The starting design is a nanobody, a single antibody domain of 124 residues, set against an OB-fold domain-containing protein from the bacterium Sutterella sp. AM11-39. An OB fold is a small, barrel-like arrangement of strands. Structure-based predictions, not measurements, supply both the structures and the binding effects discussed here, so whether any of these designs really binds is unknown. Residues are numbered sequentially along each chain as shown.

Target sequence: MSNLKSMTLAAAALGILAAAPIQAQFVSDKPAVAVTTVAELLKNGKQDQEASLEGFIVEQVKRKKYVFADETGRIIAEIPDKVFQGQRVDPKTKIRIEGELELEYAEKETIDVYRLTVLPAAP

Starting design: QVQLQESGGGLEQAGDSLRLSCAASGLTFSNDVIGWFRQAPGKEREFVAYIYWIVPLTYYTNSVKGRFTISRDNAKNTVYLQMNSLKPEDTAVYYCARLISLGGTFTEKDYGYWGQGTQVTVSS

The predicted pose of the binder on its target:
């Protein structure tokens, strides 16, 4: 299992998945596409483009709609309840979201998220 | 109603330090972003740095990275810009503003509630 950021939500120390080889199954938390930035996606993204972003949920603005931020900008993320999978996410929880870019006529661009991964805190 | 007021500007010599303050009133402590901008005479206003109120994100333009530090004091509802190793090219009116856009990149048009500005002058 090759994962550059293999840490978990509840315990950053448990994010090192190699600590439990006895019950290991192949698990990939590698994103389907390379991680990019909000600014890059907003500048060059195409309708339905699959994207992977790392950052923070700033606030919820509507049911299933959140402001997601990284160092380069903010984008509205639509995140179904099932995508959270019971993970606890607050504004200080670093996450990776994977989804598809949706170009909106009357609203800012959104990313429709199908996978959310809690990442370990930065040192 | 949100109001921002800068203070702490002055005349300094190159190599000196200065701390600017951006006092906010009317804010609820939400997931806001406060940004610092500066405008030199005859130039367009340019981004300097920002800080989020609650998420752990800060950002600095390249020309100040390593010299300037943005921070906040929740008890005083104030954001600070610590400016070390000042250079003559740091001479400008410094403004703080609140990010008002829900999405996009952090450009000047995405900010509002601009303060009045505070003059920083750095001599050789």
């Amino acid at each position: 299992m090759s994962n550059l950021k293999s840490m978990t939500l509840a315990a950053a120390a448990l994010g090192i998945l190699a600590a439990a080889p006895i019950q290991a199954q192949f698990v990939s938390d590698k994103p389907a596409v390379a991680v990019t930035t909000v600014a890059e996606l907003l500048k060059n993204g195409k309708q339905d483009q699959e994207a992977s972003l790392e950052g923070f949920i700033v606030e919820q603005v509507k049911r299933k709609k959140y402001v997601f931020a990284d160092e380069t900008g903010r984008i509205i993320a639509e995140i179904p309840d099932k995508v959270f999978q019971g993970q606890r996410v607050d504004p200080k929880t670093k996450i990776r979201i994977e989804g598809e870019l949706e170009l909106e006529y009357a609203e800012k661009e959104t990313i429709d998220v199908y996978r959310l991964t809690v990442l370990p805190a930065a040192p | 109603q949100v109001q921002l007021q800068e203070s702490g500007g002055g005349l300094e010599q190159a190599g000196d330090s200065l701390r600017l303050s951006c006092a906010a009133s009317g804010l609820t402590f939400s997931n806001d972003v406060i940004g610092w901008f500066r405008q030199a005479p005859g130039k367009e206003r340019e981004f300097v740095a920002y800080i989020y109120w609650i998420v752990p994100l800060t950002y600095y333009t390249n020309s100040v990275k390593g010299r300037f530090t943005i921070s906040r004091d929740n008890a005083k509802n104030t954001v600070y810009l610590q400016m070390n190793s000042l250079k003559p090219e740091d001479t400008a009116v410094y403004y703080c503003a609140r990010l008002i856009s829900l999405g996009g990149t952090f450009t000047e048009k995405d900010y509002g509630y601009w303060g009045q500005g505070t003059q920083v002058t750095v001599s050789s």

The binder reaches the target mainly with two of its loops, CDR2 and CDR3. In CDR2, Y50 makes a side-chain hydrogen bond to the backbone of the target's E71, while Y52 lies against the target's V58 and R74. Further along the same loop, I54, V55, P56 and L57 cover a largely nonpolar patch that includes the target's F56, V58, A69 and P91. In CDR3, L99 and F106 rest against the target's R74, T105 meets its A39, and the backbones of S101 and G104 hydrogen-bond with R74. One framework residue, R72, sits close to the target's K92, which carries the same positive charge. This design is the first current lead.

The first variant carries two mutations, L57H in CDR2 and L102W in CDR3. It is predicted to bind far more weakly than the current lead, which stays in place. In the lead, L57 nestles among the target's F56, A69, D70 and E71, and L102 only grazes E59, V61, V67 and R74. With both changes, the prediction no longer settles on a dependable placement, so no new contacts can be read. Histidine is more polar than leucine and may suit the nonpolar part of this patch less well, but the pair cannot show which mutation does the harm.

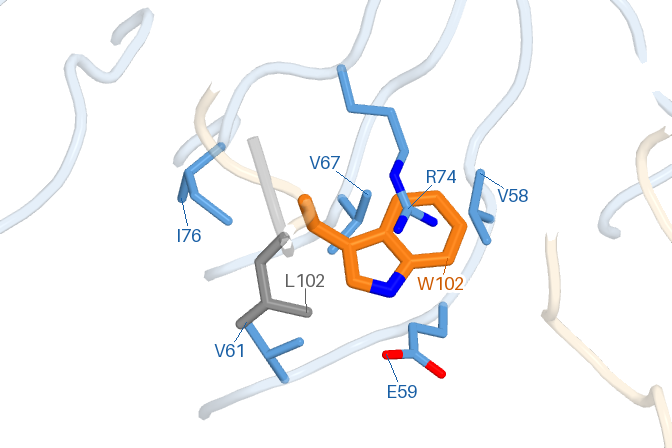
Close-up of L102W laid onto the earlier design's pose, with the old side chain gray, the new one orange and the target's V58, E59, V61, V67, R74 and I76 blue. Throughout, dashed lines are the polar contacts of just the one model drawn; the text counts only contacts that most of the models share.

A single mutation at the same CDR2 position, L57R, makes the next variant. On its own it is predicted to bind far more weakly than the current lead, and it is not carried forward. The lead's L57 touches F56, A69, D70 and E71 of the target. Arginine could in principle be drawn to the two acidic residues, yet the binder again has no reliable placement. A likely reading is that a charged side chain is a poor substitute for leucine's nonpolar contact with F56 and A69.

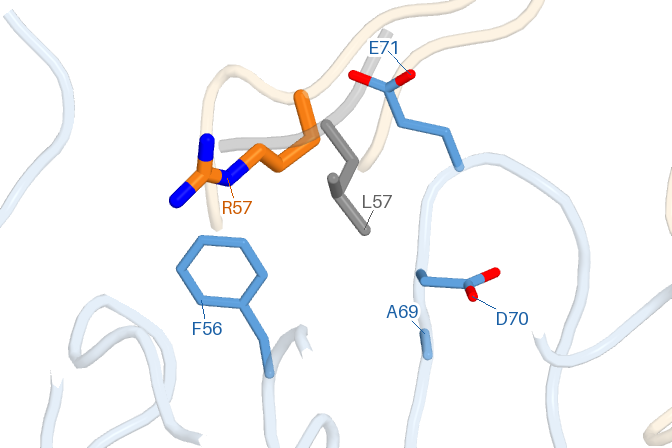
Close-up of L57R laid onto the earlier design's pose, with the target's F56, A69, D70 and E71.

In CDR3, the mutation L99F swaps one large nonpolar side chain for another. The variant is predicted to bind about as tightly as the current lead, and the lead is kept. L99 lies against the target's R74, and F99 does the same. The flat aromatic ring seems able to cover the arginine about as well as leucine does.

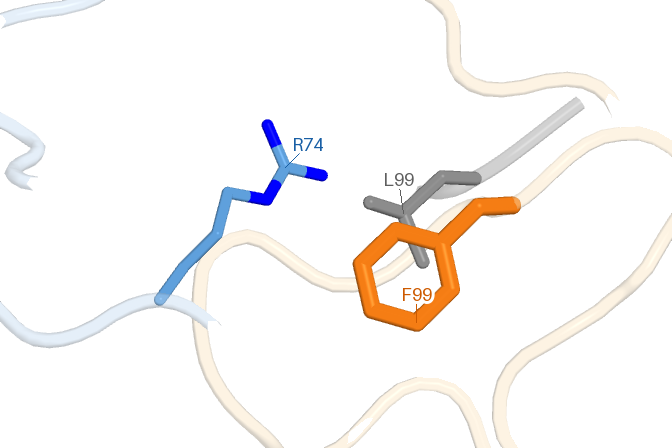
Close-up of L99F, with the target's R74.

Back in CDR2, P56D replaces a nonpolar ring with a short, negatively charged side chain. This variant is predicted to bind far more weakly, so the current lead is unchanged. P56 sits against the target's F56 (the shared number is a coincidence), and with aspartate the modelled placement is lost. A charged group probably makes a poor partner for phenylalanine's nonpolar ring.

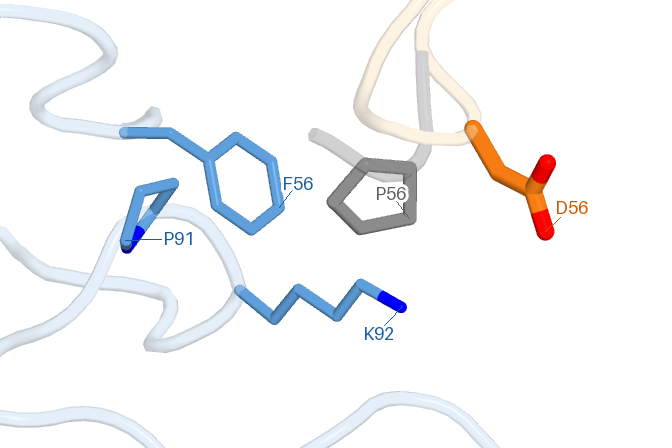
Close-up of P56D, with the target's F56, P91 and K92.

L99Y returns to the CDR3 position that faces R74. The predicted binding is about as tight as the current lead's, and the mutation is not kept. Y99 still rests on the target's R74, although Y52, over in CDR2, gives up its own contact with that residue. Like phenylalanine, tyrosine offers a broad aromatic face, which may be why it serves about as well as leucine here.

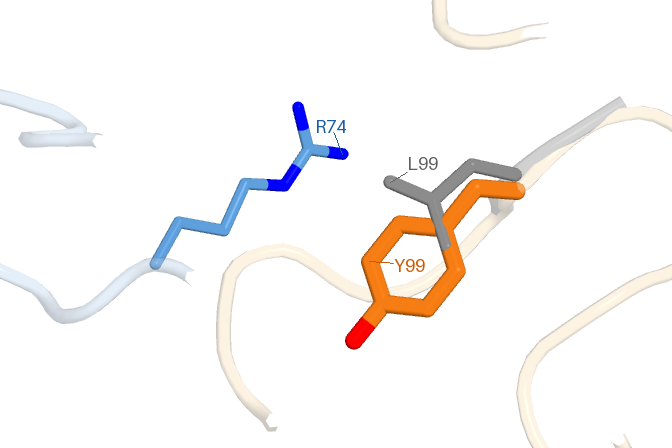
Close-up of L99Y, with the target's R74.

Two CDR3 mutations come together in the following variant, G104W and F106L. It is predicted to bind about as tightly as the current lead, which remains the starting design. The contacts, however, are rearranged. G104 loses its backbone-to-backbone hydrogen bond with the target's R74, and W104 instead covers A39 and K43. F106 had touched T72, G73 and R74, whereas L106 has no lasting contact. Nearby, T105 leaves A39, while L102 gains R74, I76 and K108. The gains and losses appear to offset one another, and the share due to each mutation is unknown.

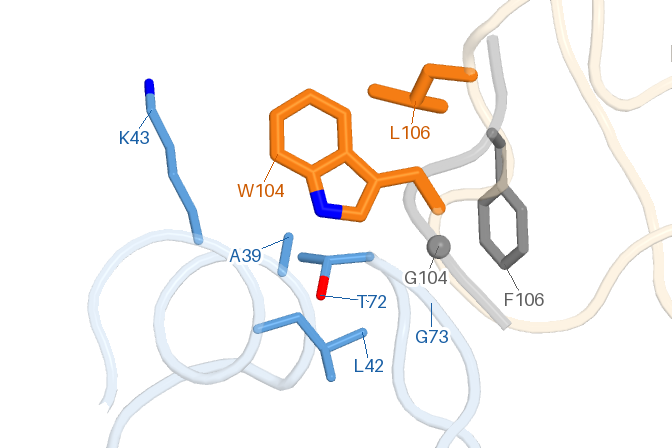
Close-up of G104W and F106L, with the old binder laid onto the new pose and the target's A39, L42, K43, T72 and G73.

Y52I, in CDR2, trades an aromatic side chain for a smaller, branched one. The variant is predicted to bind more weakly, and the current lead stands. Y52 spans the target's V58 and R74, but I52 manages only a glancing touch on A69. Isoleucine is nonpolar too, so the likely loss is tyrosine's size and aromatic face.

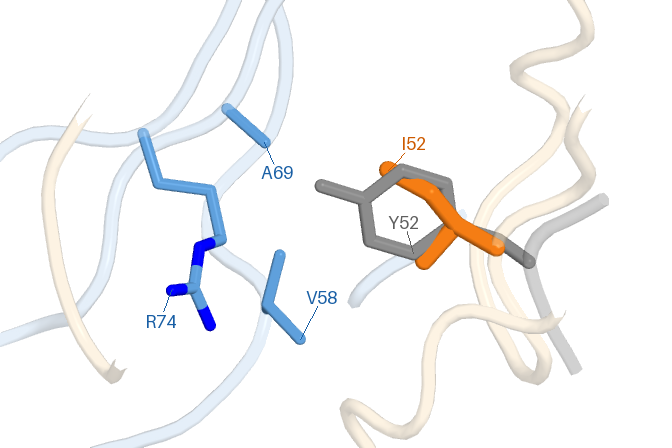
Close-up of Y52I, with the target's V58, A69 and R74.

With P56S, a small polar side chain takes the proline's place. Predicted binding is far weaker than the current lead's, and the mutation is dropped. The proline's contact with the target's F56 goes, along with any dependable placement of the binder. Serine carries no charge, so charge alone cannot explain the results at this position. Losing the nonpolar ring is an explanation that fits both serine and aspartate.

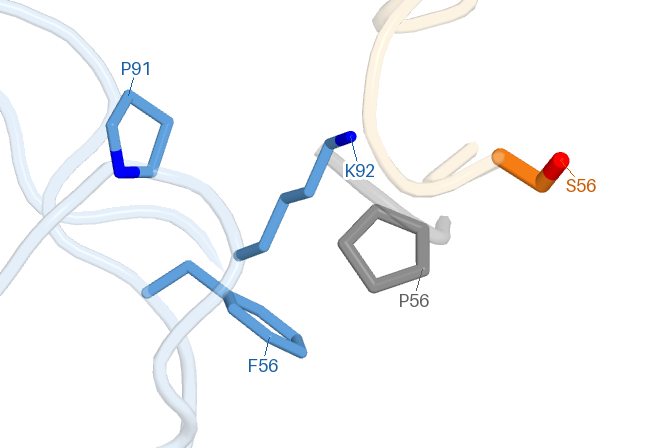
Close-up of P56S, with the target's F56, P91 and K92.

N31S moves the discussion to CDR1, the third antibody loop. This variant is predicted to bind more tightly than the current lead and takes its place, so S31 is carried forward. N31 only brushes the target's V58, E59 and R74. S31 settles against V58 and E59, hydrogen-bonds to E59, and makes a hydrogen bond from its backbone to R74. Serine's smaller size may let the loop come closer.

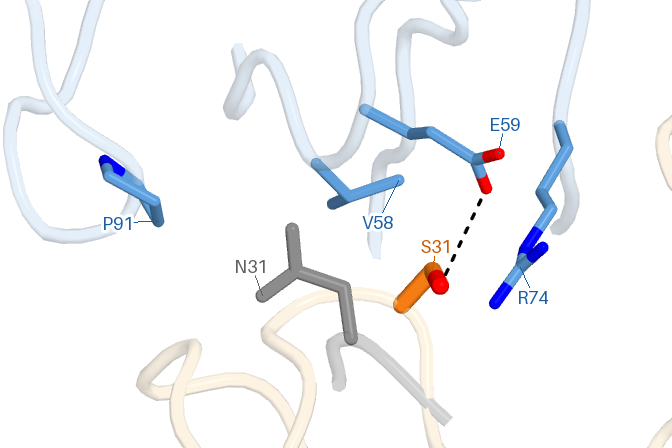
Close-up of N31S, with the target's V58, E59, R74 and P91.

On this new lead, S101H places a larger ring in CDR3. The variant is predicted to bind more weakly, and the lead keeps its serine. Both S101 and H101 touch the target's R74 only lightly, while Y52 picks up a contact with A69. These contacts do not explain the weaker prediction.

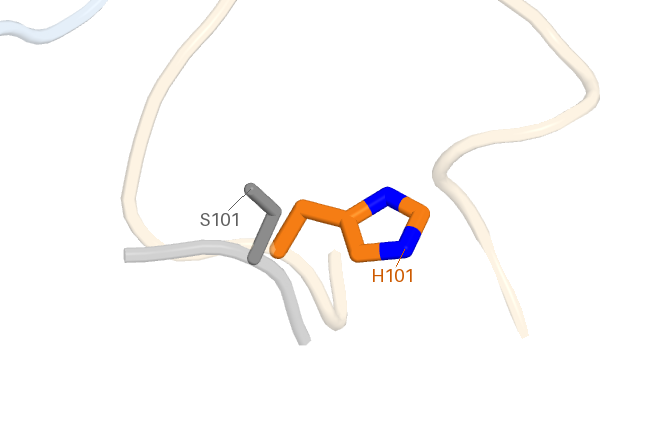
Close-up of S101H, where no target residue is close enough to be drawn.

S31T revisits CDR1 and adds just one methyl group to the serine. It is predicted to bind more weakly than the current lead, so S31 stays. T31 still lies against the target's E59, but the contact with V58 and the hydrogen bonds to E59 and R74 are gone. Y52 also exchanges R74 for A69. Threonine keeps the hydroxyl group, so the extra bulk is the likelier problem, which also fits the larger asparagine seen earlier.

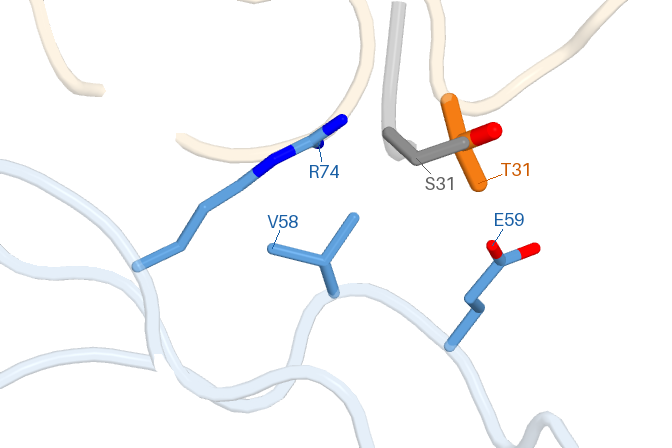
Close-up of S31T, with the target's V58, E59 and R74.

Y52T and Y59R alter two CDR2 tyrosines at once. The variant is predicted to bind far more weakly, and neither mutation is carried forward. In the current lead, Y52 lies against the target's V58 and R74 and hydrogen-bonds to R74, while Y59 rests on E71. After the change, the binder has no trustworthy placement. Loss of the aromatic ring at 52 probably contributes, since Y52I alone also weakens the prediction, but the effect of Y59R cannot be separated.

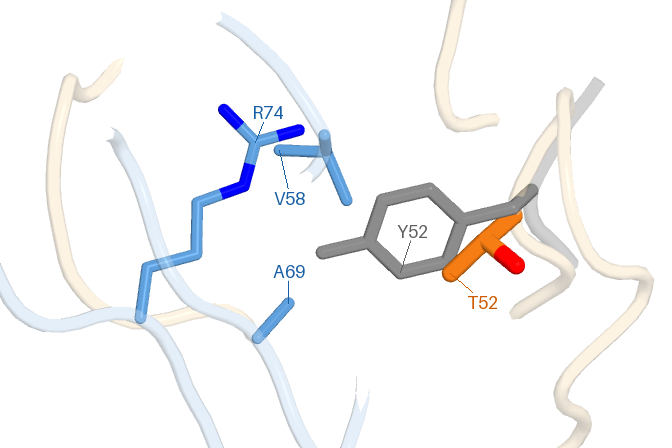
Close-up of Y52T laid onto the earlier design's pose, with the target's V58, A69 and R74.

V33A, in CDR1, and T58R, in CDR2, form another pair. Together they are predicted to bind more tightly than the current lead, and both join it. Their direct contacts reveal little: V33 brushes the target's R74 and A33 touches nothing lasting, while residue 58 grazes E71 both before and after. Elsewhere, L102 gains V67 and Y52 loses R74. Arginine's positive charge near the acidic E71 may help, but no variant tests either mutation alone.

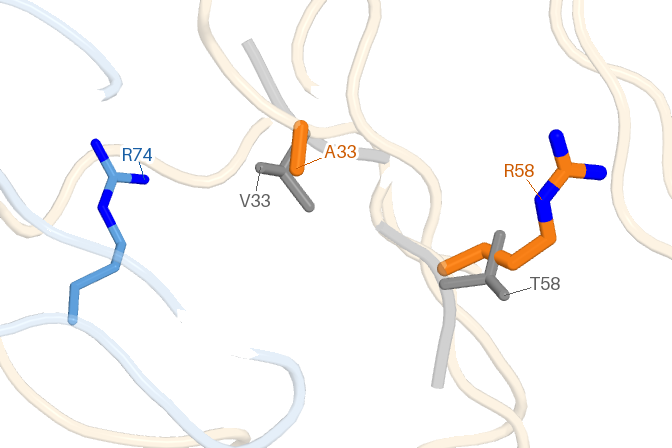
Close-up of T58R and V33A, with the target's R74.

G103T gives a CDR3 glycine a side chain. This variant is predicted to bind more tightly and becomes the current lead, now carrying S31, A33, R58 and T103. G103 barely meets the target's R74, whereas T103 lies against R74, I75 and I76. Glycine has no side chain to offer, and threonine's methyl group probably gives the isoleucines something nonpolar to meet.

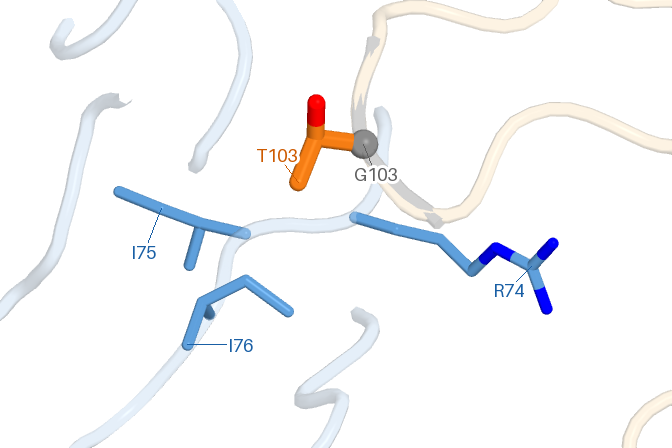
Close-up of G103T, with the target's R74, I75 and I76.

L99D puts a negative charge opposite the target's R74. The variant is predicted to bind more weakly than the current lead, and L99 is retained. The swap does produce a salt bridge between D99 and R74, and Y52 gains contacts with A69 and R74. Even so, the new charge pair does not seem to repay the loss of a large nonpolar side chain, the feature that leucine, phenylalanine and tyrosine share.

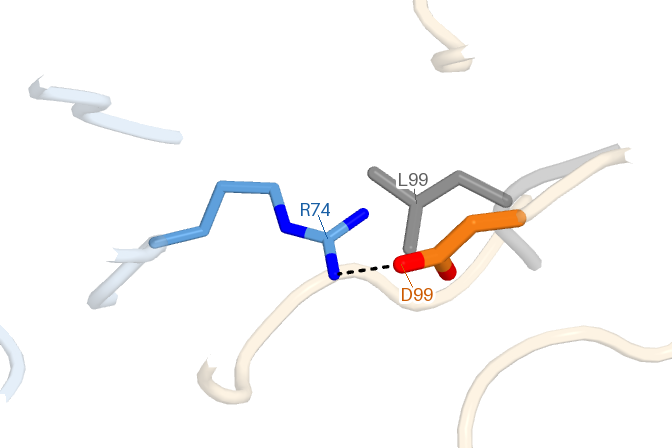
Close-up of L99D, with the target's R74.

Y50L and L57E change both ends of the CDR2 stretch that meets E71. Predicted binding is far weaker, and the current lead is unchanged. Y50 has a side-chain hydrogen bond to the backbone of the target's E71 and also lies against that residue; L57 touches F56, A69, D70 and E71. The variant has no dependable placement. Leucine cannot replace tyrosine's hydrogen bond, and glutamate brings negative charge towards D70 and E71, but the two effects are not separated.

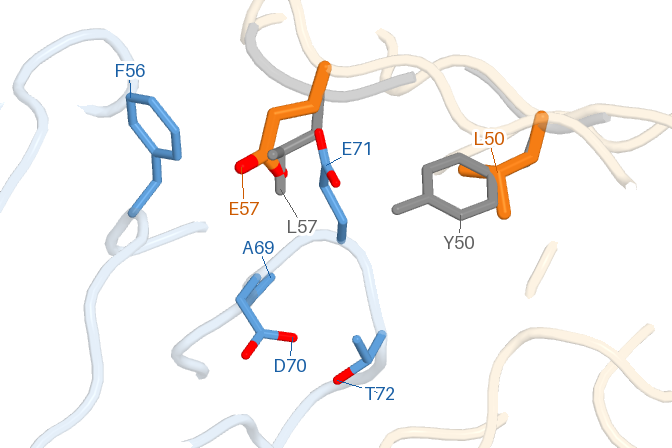
Close-up of L57E and Y50L laid onto the earlier design's pose, with the target's F56, A69, D70, E71 and T72.

L57G removes the leucine side chain altogether. It is predicted to bind far more weakly than the current lead, which keeps L57. G57 has no lasting contact with the target, although Y52 gains A69 and a side-chain hydrogen bond to the backbone of D70. Those gains do not appear to make up for the missing nonpolar side chain.

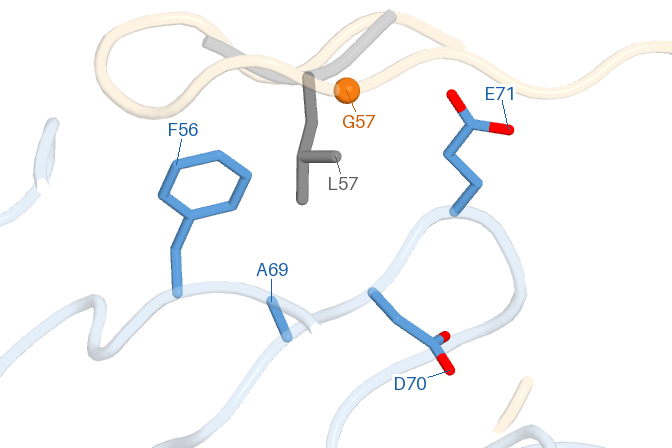
Close-up of L57G, with the target's F56, A69, D70 and E71.

The overall best is therefore the lead carrying N31S, V33A, T58R and G103T, and it is predicted to bind far more tightly than the starting design.

Final design: QVQLQESGGGLEQAGDSLRLSCAASGLTFSSDAIGWFRQAPGKEREFVAYIYWIVPLRYYTNSVKGRFTISRDNAKNTVYLQMNSLKPEDTAVYYCARLISLTGTFTEKDYGYWGQGTQVTVSS

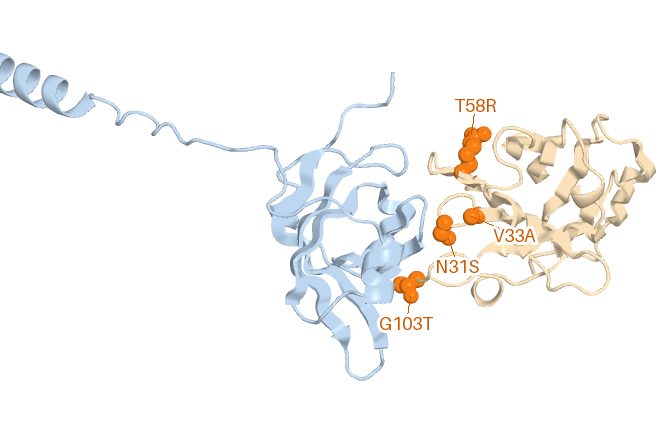
The whole final complex, with the target pale blue, the binder pale orange and the side chains that differ from the start as orange spheres.

For this target, the predictions favor a binder that fills the nonpolar patch with CDR2 and surrounds R74 with its other loops. Position 57 needs leucine's nonpolar bulk: arginine and glycine each fare far worse alone, and histidine and glutamate do so in pairs. Position 56 favors proline against the target's F56, and polar or charged replacements are best avoided. Position 52 favors tyrosine over isoleucine, with threonine doubtful because it was paired. Y50 and Y59 both meet E71 and are sensible to keep, though neither has been tested alone.

Around R74, position 99 wants a large nonpolar or aromatic side chain, and an acidic one is a poor trade despite its salt bridge. Position 31 favors small serine over asparagine or threonine. At 103, threonine's modest side chain is preferred to glycine, and at 101 serine is preferred to histidine, for reasons the contacts leave open. Positions 104 and 106 tolerate a joint change without a predicted gain. A33 and R58 are favored as a pair, with their separate contributions unresolved.